# Fitting a nanobody to an SgcJ/EcaC family oxidoreductase

How does a binder grip a surface that offers few charges to pair with? This site, on an SgcJ/EcaC family oxidoreductase from Actinomycetes, consists largely of loops rich in proline and glycine, with leucine, methionine and phenylalanine supplying nonpolar bulk. Much of its capacity for hydrogen bonding lies in the backbone.

Target sequence: MSVTTEVVADAVRAVFDELSRTWAAGDGDGFAAHFADDATVVLPGAHLPSRDAIRAGMTAAFAGPLKGTSRSHQVLSARALGTDAAVVVTDSRTEFAGSPGPAEWATWVFTRRDDRWLVAAYHGCPQASA

Starting nanobody: QVQLVESGGGSVQAGGSLRLSCAASGRTSSIFMMAWFRQAPGKERENVAVIFTEDGSTYYAESVKGRFTISRDNAKNTVYLQMNSLKPEDTAVYYCAAYVGGGGLARYFNAKTYWGQGTQVTVSS

All structures and binding outcomes here come from computer models, and none is a measurement. Residues are numbered sequentially along each chain, without an antibody numbering scheme. Each step mutates the best design so far and is compared with it.

## Step 1: M33F/Y59R

What happens when the binder takes phenylalanine at position 33 in CDR1 and arginine at 59 in CDR2?

Result: Predicted binding is much weaker. The binder's Met33 originally rests against target Pro65, while its Tyr59 lies across target Phe96, Ser99, Pro100 and Gly101. The variant cannot be placed reliably on the target. Either the stiffer ring or the new charge could be responsible.

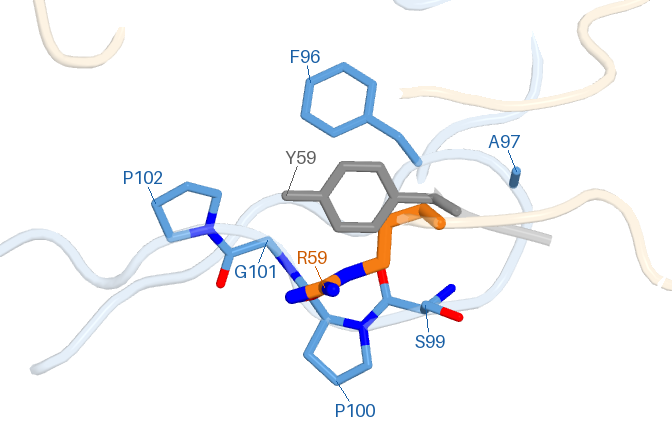
Y59R is shown near target Phe96 and Ser99 to Pro102, with the old side chain gray, the new one orange and target residues blue. The close-ups each come from a single predicted structure, whose polar contacts are dashed; the text goes by what most predictions agree on, which may be fewer bonds.

## Step 2: Y99V

How does valine fare in place of the binder's Tyr99 in CDR3?

Result: Predicted affinity is far lower. Tyrosine covers target Gly64 and Pro65, whereas the valine variant has no dependable binding mode. Aromatic faces pair well with proline rings, and a short, branched side chain probably cannot supply that surface.

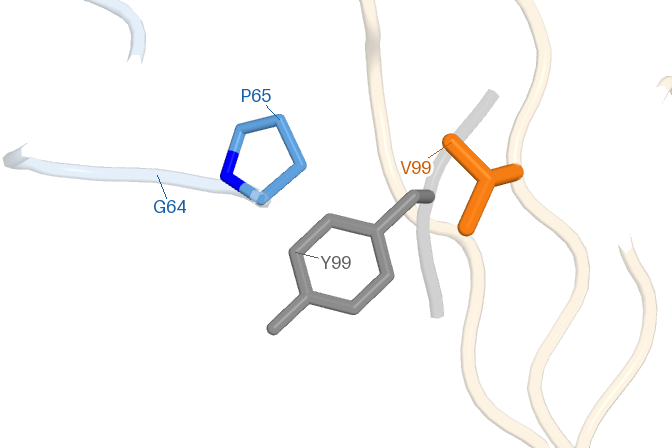
Y99V is shown beside target Gly64 and Pro65.

## Step 3: Y99F

What if binder position 99 keeps its ring and loses only the hydroxyl?

Result: The mutation is disfavored by the calculation, though less than valine. Phenylalanine could in principle cover target Gly64 and Pro65, yet the modeled complex is uncertain. The hydroxyl seems to matter, although it shows no hydrogen bond to the target.

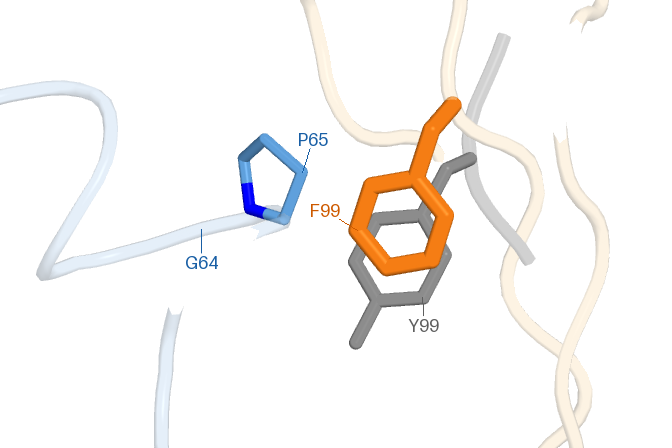
Y99F is shown with target Gly64 and Pro65.

## Step 4: G104I/R107Y

What follows from placing isoleucine at 104 and tyrosine at 107 in the binder's CDR3?

Result: The pair is predicted to impair binding severely. The binder's Gly104 and Arg107 only graze target Pro44 and Pro65, respectively, and the variant finds no convincing placement. Losing glycine's flexibility may distort the loop, but the two effects cannot be separated.

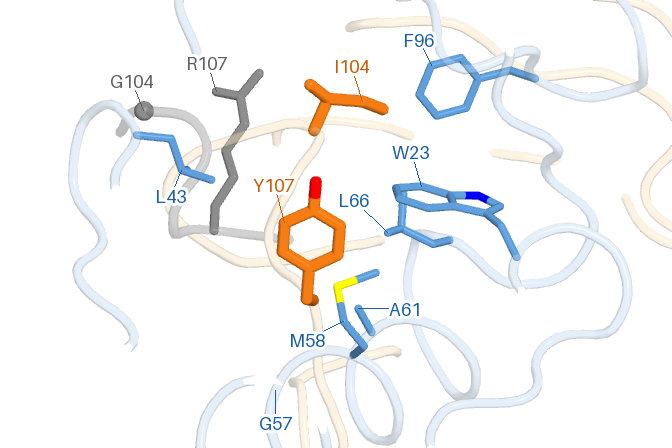
G104I/R107Y is overlaid on the earlier pose, with target residues including Leu43, Met58, Leu66 and Phe96.

## Step 5: A106E

How does the calculation treat glutamate at the binder's CDR3 position 106?

Result: Predicted binding is weaker. The binder's Ala106 sits against target Gly45 and Ala46 and forms a backbone hydrogen bond with target Pro44. With glutamate, the pose becomes doubtful. This close approach likely leaves little room or compensation for a carboxylate.

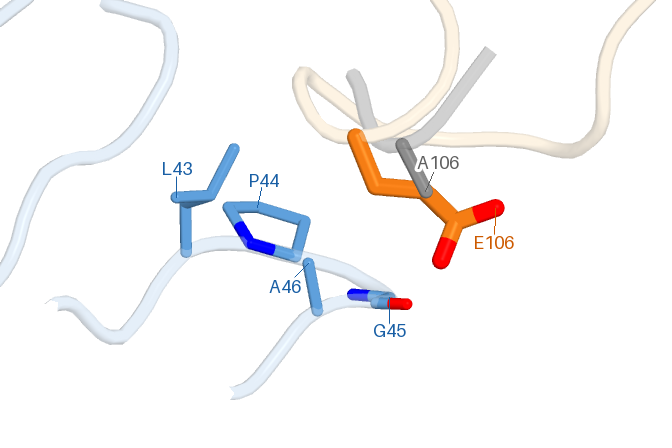
A106E is shown beside target Leu43, Pro44, Gly45 and Ala46.

## Step 6: V50D

What does aspartate do in place of the binder's Val50 in CDR2?

Result: The calculation strongly disfavors it. Valine only brushes target Phe96, but the aspartate variant has no trustworthy pose. Partly burying a charge beside that nonpolar ring is a plausible cost.

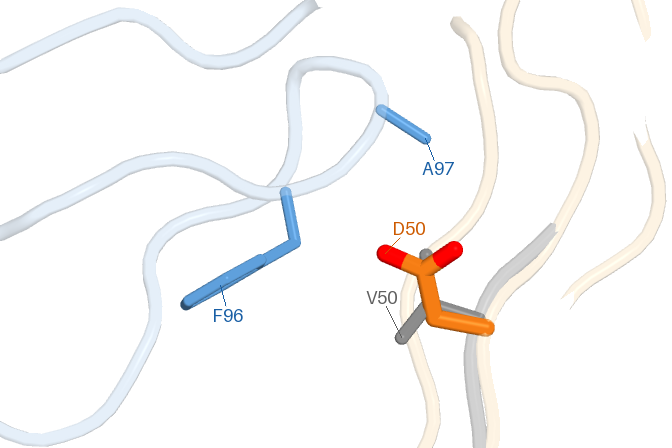
V50D is overlaid on the earlier pose near target Phe96 and Ala97.

## Step 7: V50I

And if binder position 50 gains a methyl group by becoming isoleucine?

Result: Predicted affinity is lower, though the drop is smaller than with aspartate. Valine's light touch on target Phe96 gives way to an unsettled complex. Together, the variants suggest a space sensitive to both size and polarity.

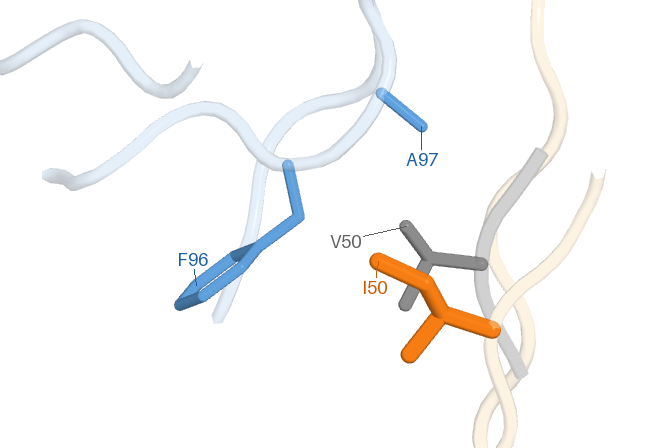
V50I is shown near target Phe96 and Ala97.

## Step 8: Y99S

How does serine, with a hydroxyl but no ring, fare at binder position 99?

Result: It is predicted to impair binding. Tyrosine's packing against target Gly64 and Pro65 has no reliable counterpart in the new model. Ring and hydroxyl may both contribute, which would fit valine, with neither, faring worse than serine or phenylalanine.

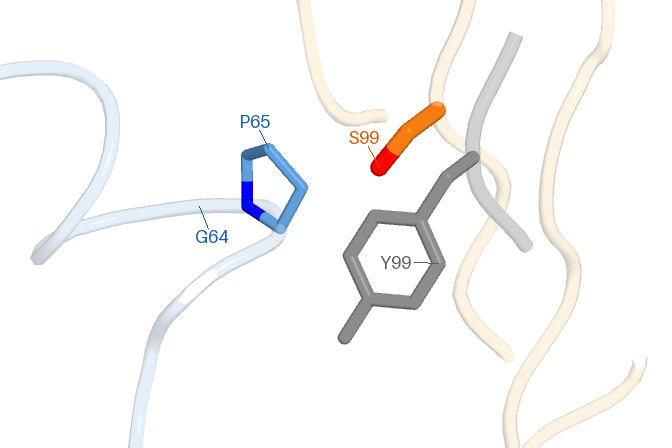
Y99S is shown beside target Gly64 and Pro65.

## Step 9: V100T

What comes of exchanging the binder's Val100 in CDR3 for the similarly shaped threonine?

Result: Predicted binding is stronger, and V100T is carried forward. Neither side chain touches the target consistently, but the binder's Phe109 gains contact with target Ala46. The effect is probably indirect, with the more polar threonine perhaps helping CDR3 settle against the target.

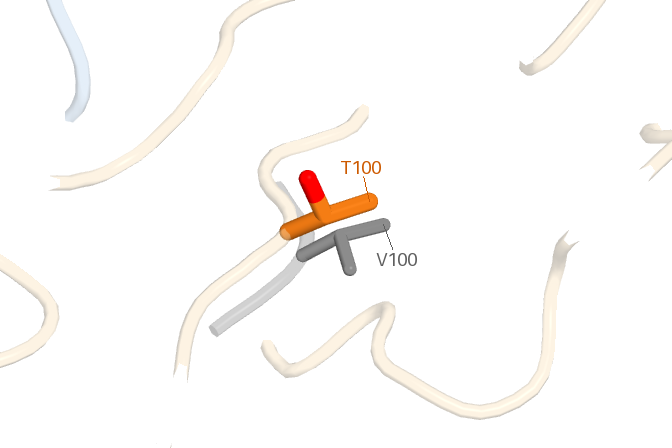
V100T is shown with no target residue close enough to be drawn.

## Step 10: Y59M

How does flexible methionine compare with the binder's Tyr59 in CDR2?

Result: Predicted affinity falls sharply. Tyrosine spans target Phe96 and the Ser99 to Gly101 stretch, whereas the methionine variant cannot be positioned with confidence. Nonpolar character alone appears insufficient here.

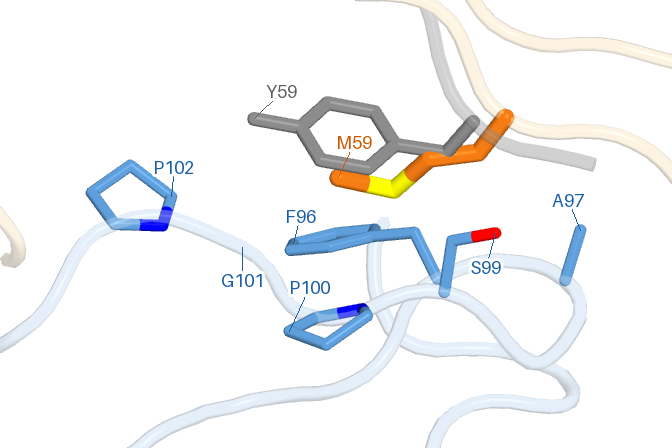
Y59M is shown near target Phe96, Ser99, Pro100 and Gly101.

## Step 11: Y59D/Y108R

What happens with aspartate at binder position 59 in CDR2 and arginine at 108 in CDR3?

Result: The pair is heavily disfavored by the calculation. Besides Tyr59, the binder gives up Tyr108, which nestles against target Pro65, Leu66 and Phe96. No credible pose emerges. Both mutations bring charge to largely nonpolar surfaces, so either could contribute.

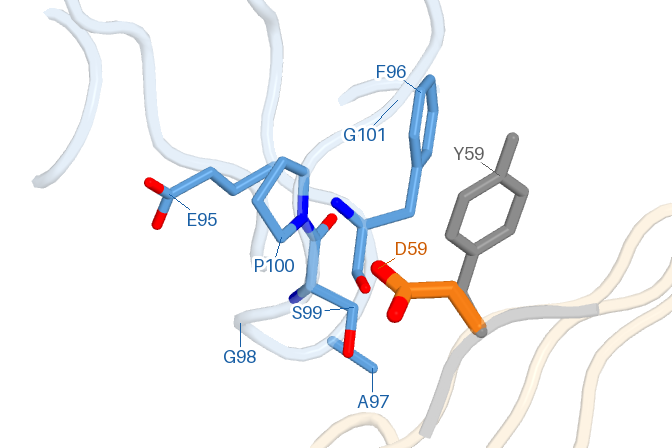
Y59D is overlaid on the earlier pose beside target Glu95 to Gly101.

## Step 12: F52M

What is the effect of methionine in place of the binder's Phe52 in CDR2?

Result: The mutation is predicted to improve binding and joins V100T in the best design so far. Both side chains lean on target Phe96, while the binder's Leu105 loses its packing against target Pro44. Methionine may mold itself to the target ring more easily, but the contacts alone do not explain the gain.

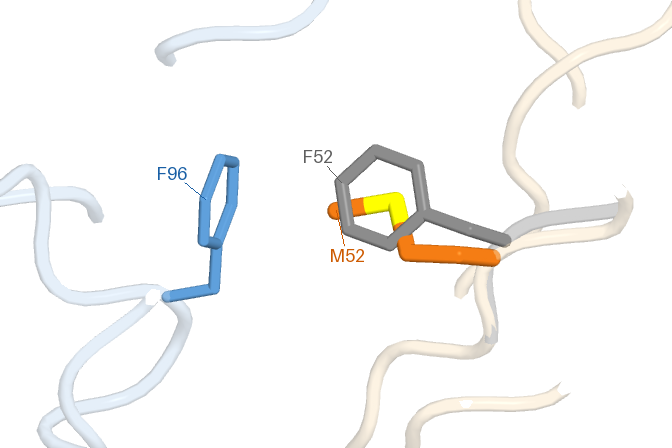
F52M is shown next to target Phe96.

## Step 13: S57A/L105A

How does the binder respond to alanine at both 57 in CDR2 and 105 in CDR3?

Result: Predicted affinity is higher, and both mutations are retained. Binder position 57 has no persistent target contact before or after. Ala105 keeps leucine's contact with target Leu43 and makes a backbone hydrogen bond to target Pro44 that the preceding design lacks. The binder's Ala106 loses contact with target Gly45. This step alone cannot assign credit to either mutation.

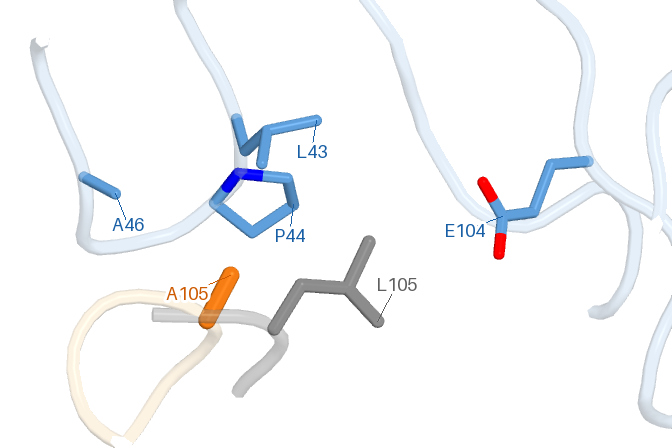
L105A is shown with target Leu43, Pro44, Ala46 and Glu104.

## Step 14: A105L

What if leucine returns to binder position 105 while Ala57 stays?

Result: Predicted binding is far weaker, so Ala105 remains. Leucine also contacts target Leu43 and hydrogen-bonds through its backbone to target Pro44. The binder's Ala106 even regains a backbone bond to Pro44 and contact with target Gly45.

The losses lie elsewhere: binder Asn47 leaves target Ala97, binder Phe109 leaves target Ala46, and binder Lys65 loses its hydrogen bond to target Ser99. This reversal isolates the value of Ala105 in this background, and suggests that leucine's bulk shifts how the whole nanobody sits.

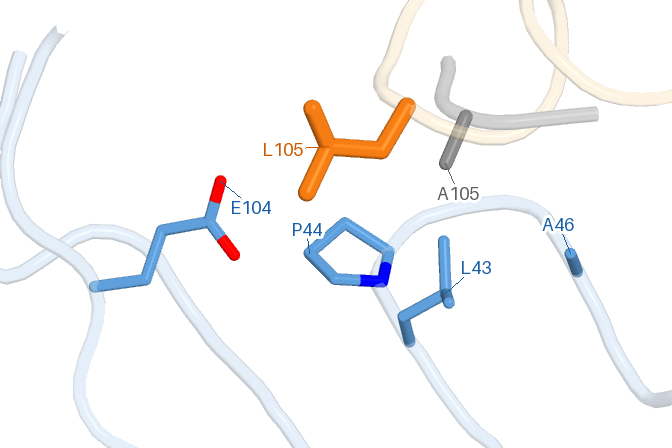
A105L is shown with target Leu43, Pro44, Ala46 and Glu104.

## Step 15: Y59F

What does removing the hydroxyl from the binder's Tyr59 do?

Result: The calculation disfavors it by a wide margin. Phenylalanine meets the same target residues as tyrosine, namely Phe96, Ser99, Pro100 and Gly101, so the contacts do not account for the loss. Taken with Y59M, this suggests a need for tyrosine's polar tip as well as nonpolar surface.

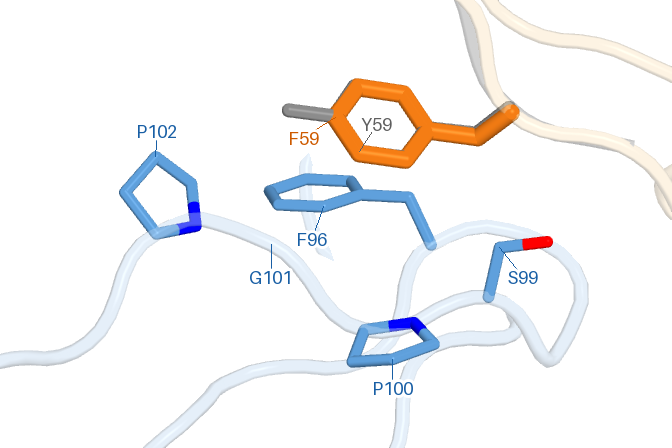
Y59F is shown beside target Phe96 and Ser99 to Pro102.

## Step 16: M33F

How does phenylalanine at the binder's CDR1 position 33 fare on its own?

Result: Predicted affinity is much lower. Met33 now touches both Pro65 and Phe96 of the target, and replacing it leaves the binding mode unresolved. A rigid ring may not fit where methionine can bend. M33F could therefore have contributed to the loss in step 1, where the effect of Y59R remains unknown.

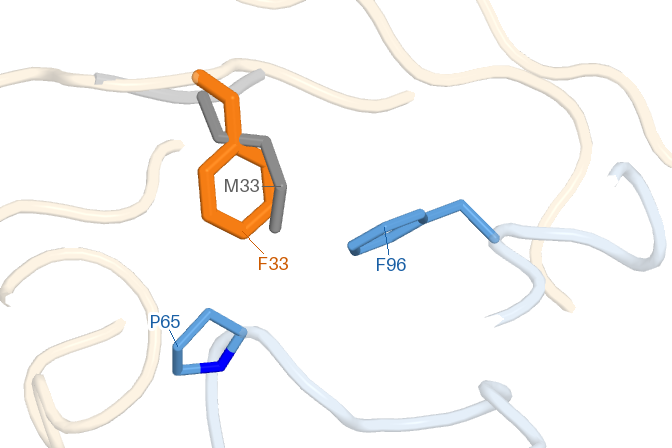
M33F is overlaid on the earlier pose near target Pro65 and Phe96.

## Step 17: F32Y

What follows when the binder's Phe32 in CDR1 gains a hydroxyl?

Result: The mutation is predicted to impair binding greatly. Phenylalanine rests on target Pro65, while the tyrosine variant yields no reliable complex. The added hydroxyl may be crowded or lack a partner, though the model cannot establish this.

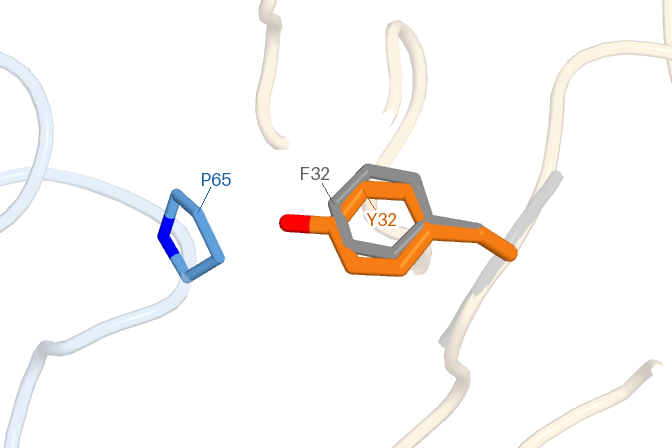
F32Y is overlaid on the earlier pose beside target Pro65.

## The final design: F52M/S57A/V100T/L105A

The best design overall comes from step 13. Its predicted binding is much stronger than that of the starting nanobody, and its interface is modeled with confidence.

Final sequence: QVQLVESGGGSVQAGGSLRLSCAASGRTSSIFMMAWFRQAPGKERENVAVIMTEDGATYYAESVKGRFTISRDNAKNTVYLQMNSLKPEDTAVYYCAAYTGGGGAARYFNAKTYWGQGTQVTVSS

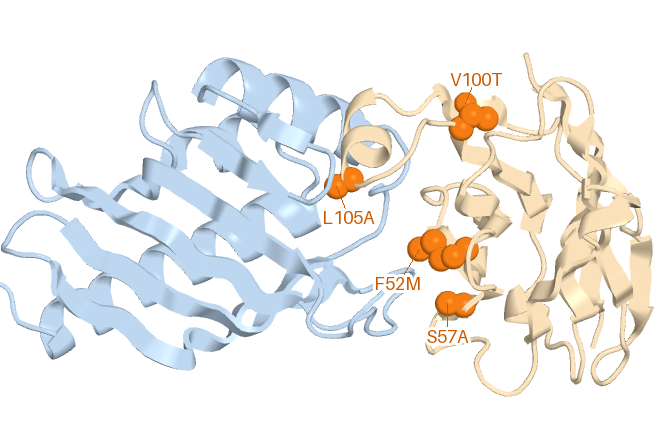
The final complex shows the target in pale blue and the binder in pale orange, with side chains that differ from the start as orange spheres.

## What this target wants from a binder

Around target Pro65, the predictions favor close packing by the binder's Phe32, flexible Met33 and Tyr99. Binder Tyr108 and Ala111 complete this patch, with framework Phe37 against target Lys67.

Around target Phe96, they favor compact valine at binder position 50, pliable methionine at 52 and tyrosine at 59. The binder's Tyr60, Ala61 and Lys65 add modeled hydrogen bonds to target Ala97 or Ser99, although these positions are not varied.

Along target Leu43 to Ala46, the calculation favors small side chains at binder positions 105 and 106, beside Phe109, which also reaches target Leu48, Gly57 and Met58. Away from direct contact, it prefers threonine to valine at binder position 100.

The predictions argue against negative charge at binder positions 50 and 106, and against extra bulk at 33, 50 and 105. They also treat aromatic residues as distinct, favoring tyrosine over phenylalanine at 59 and 99 but phenylalanine over tyrosine at 32.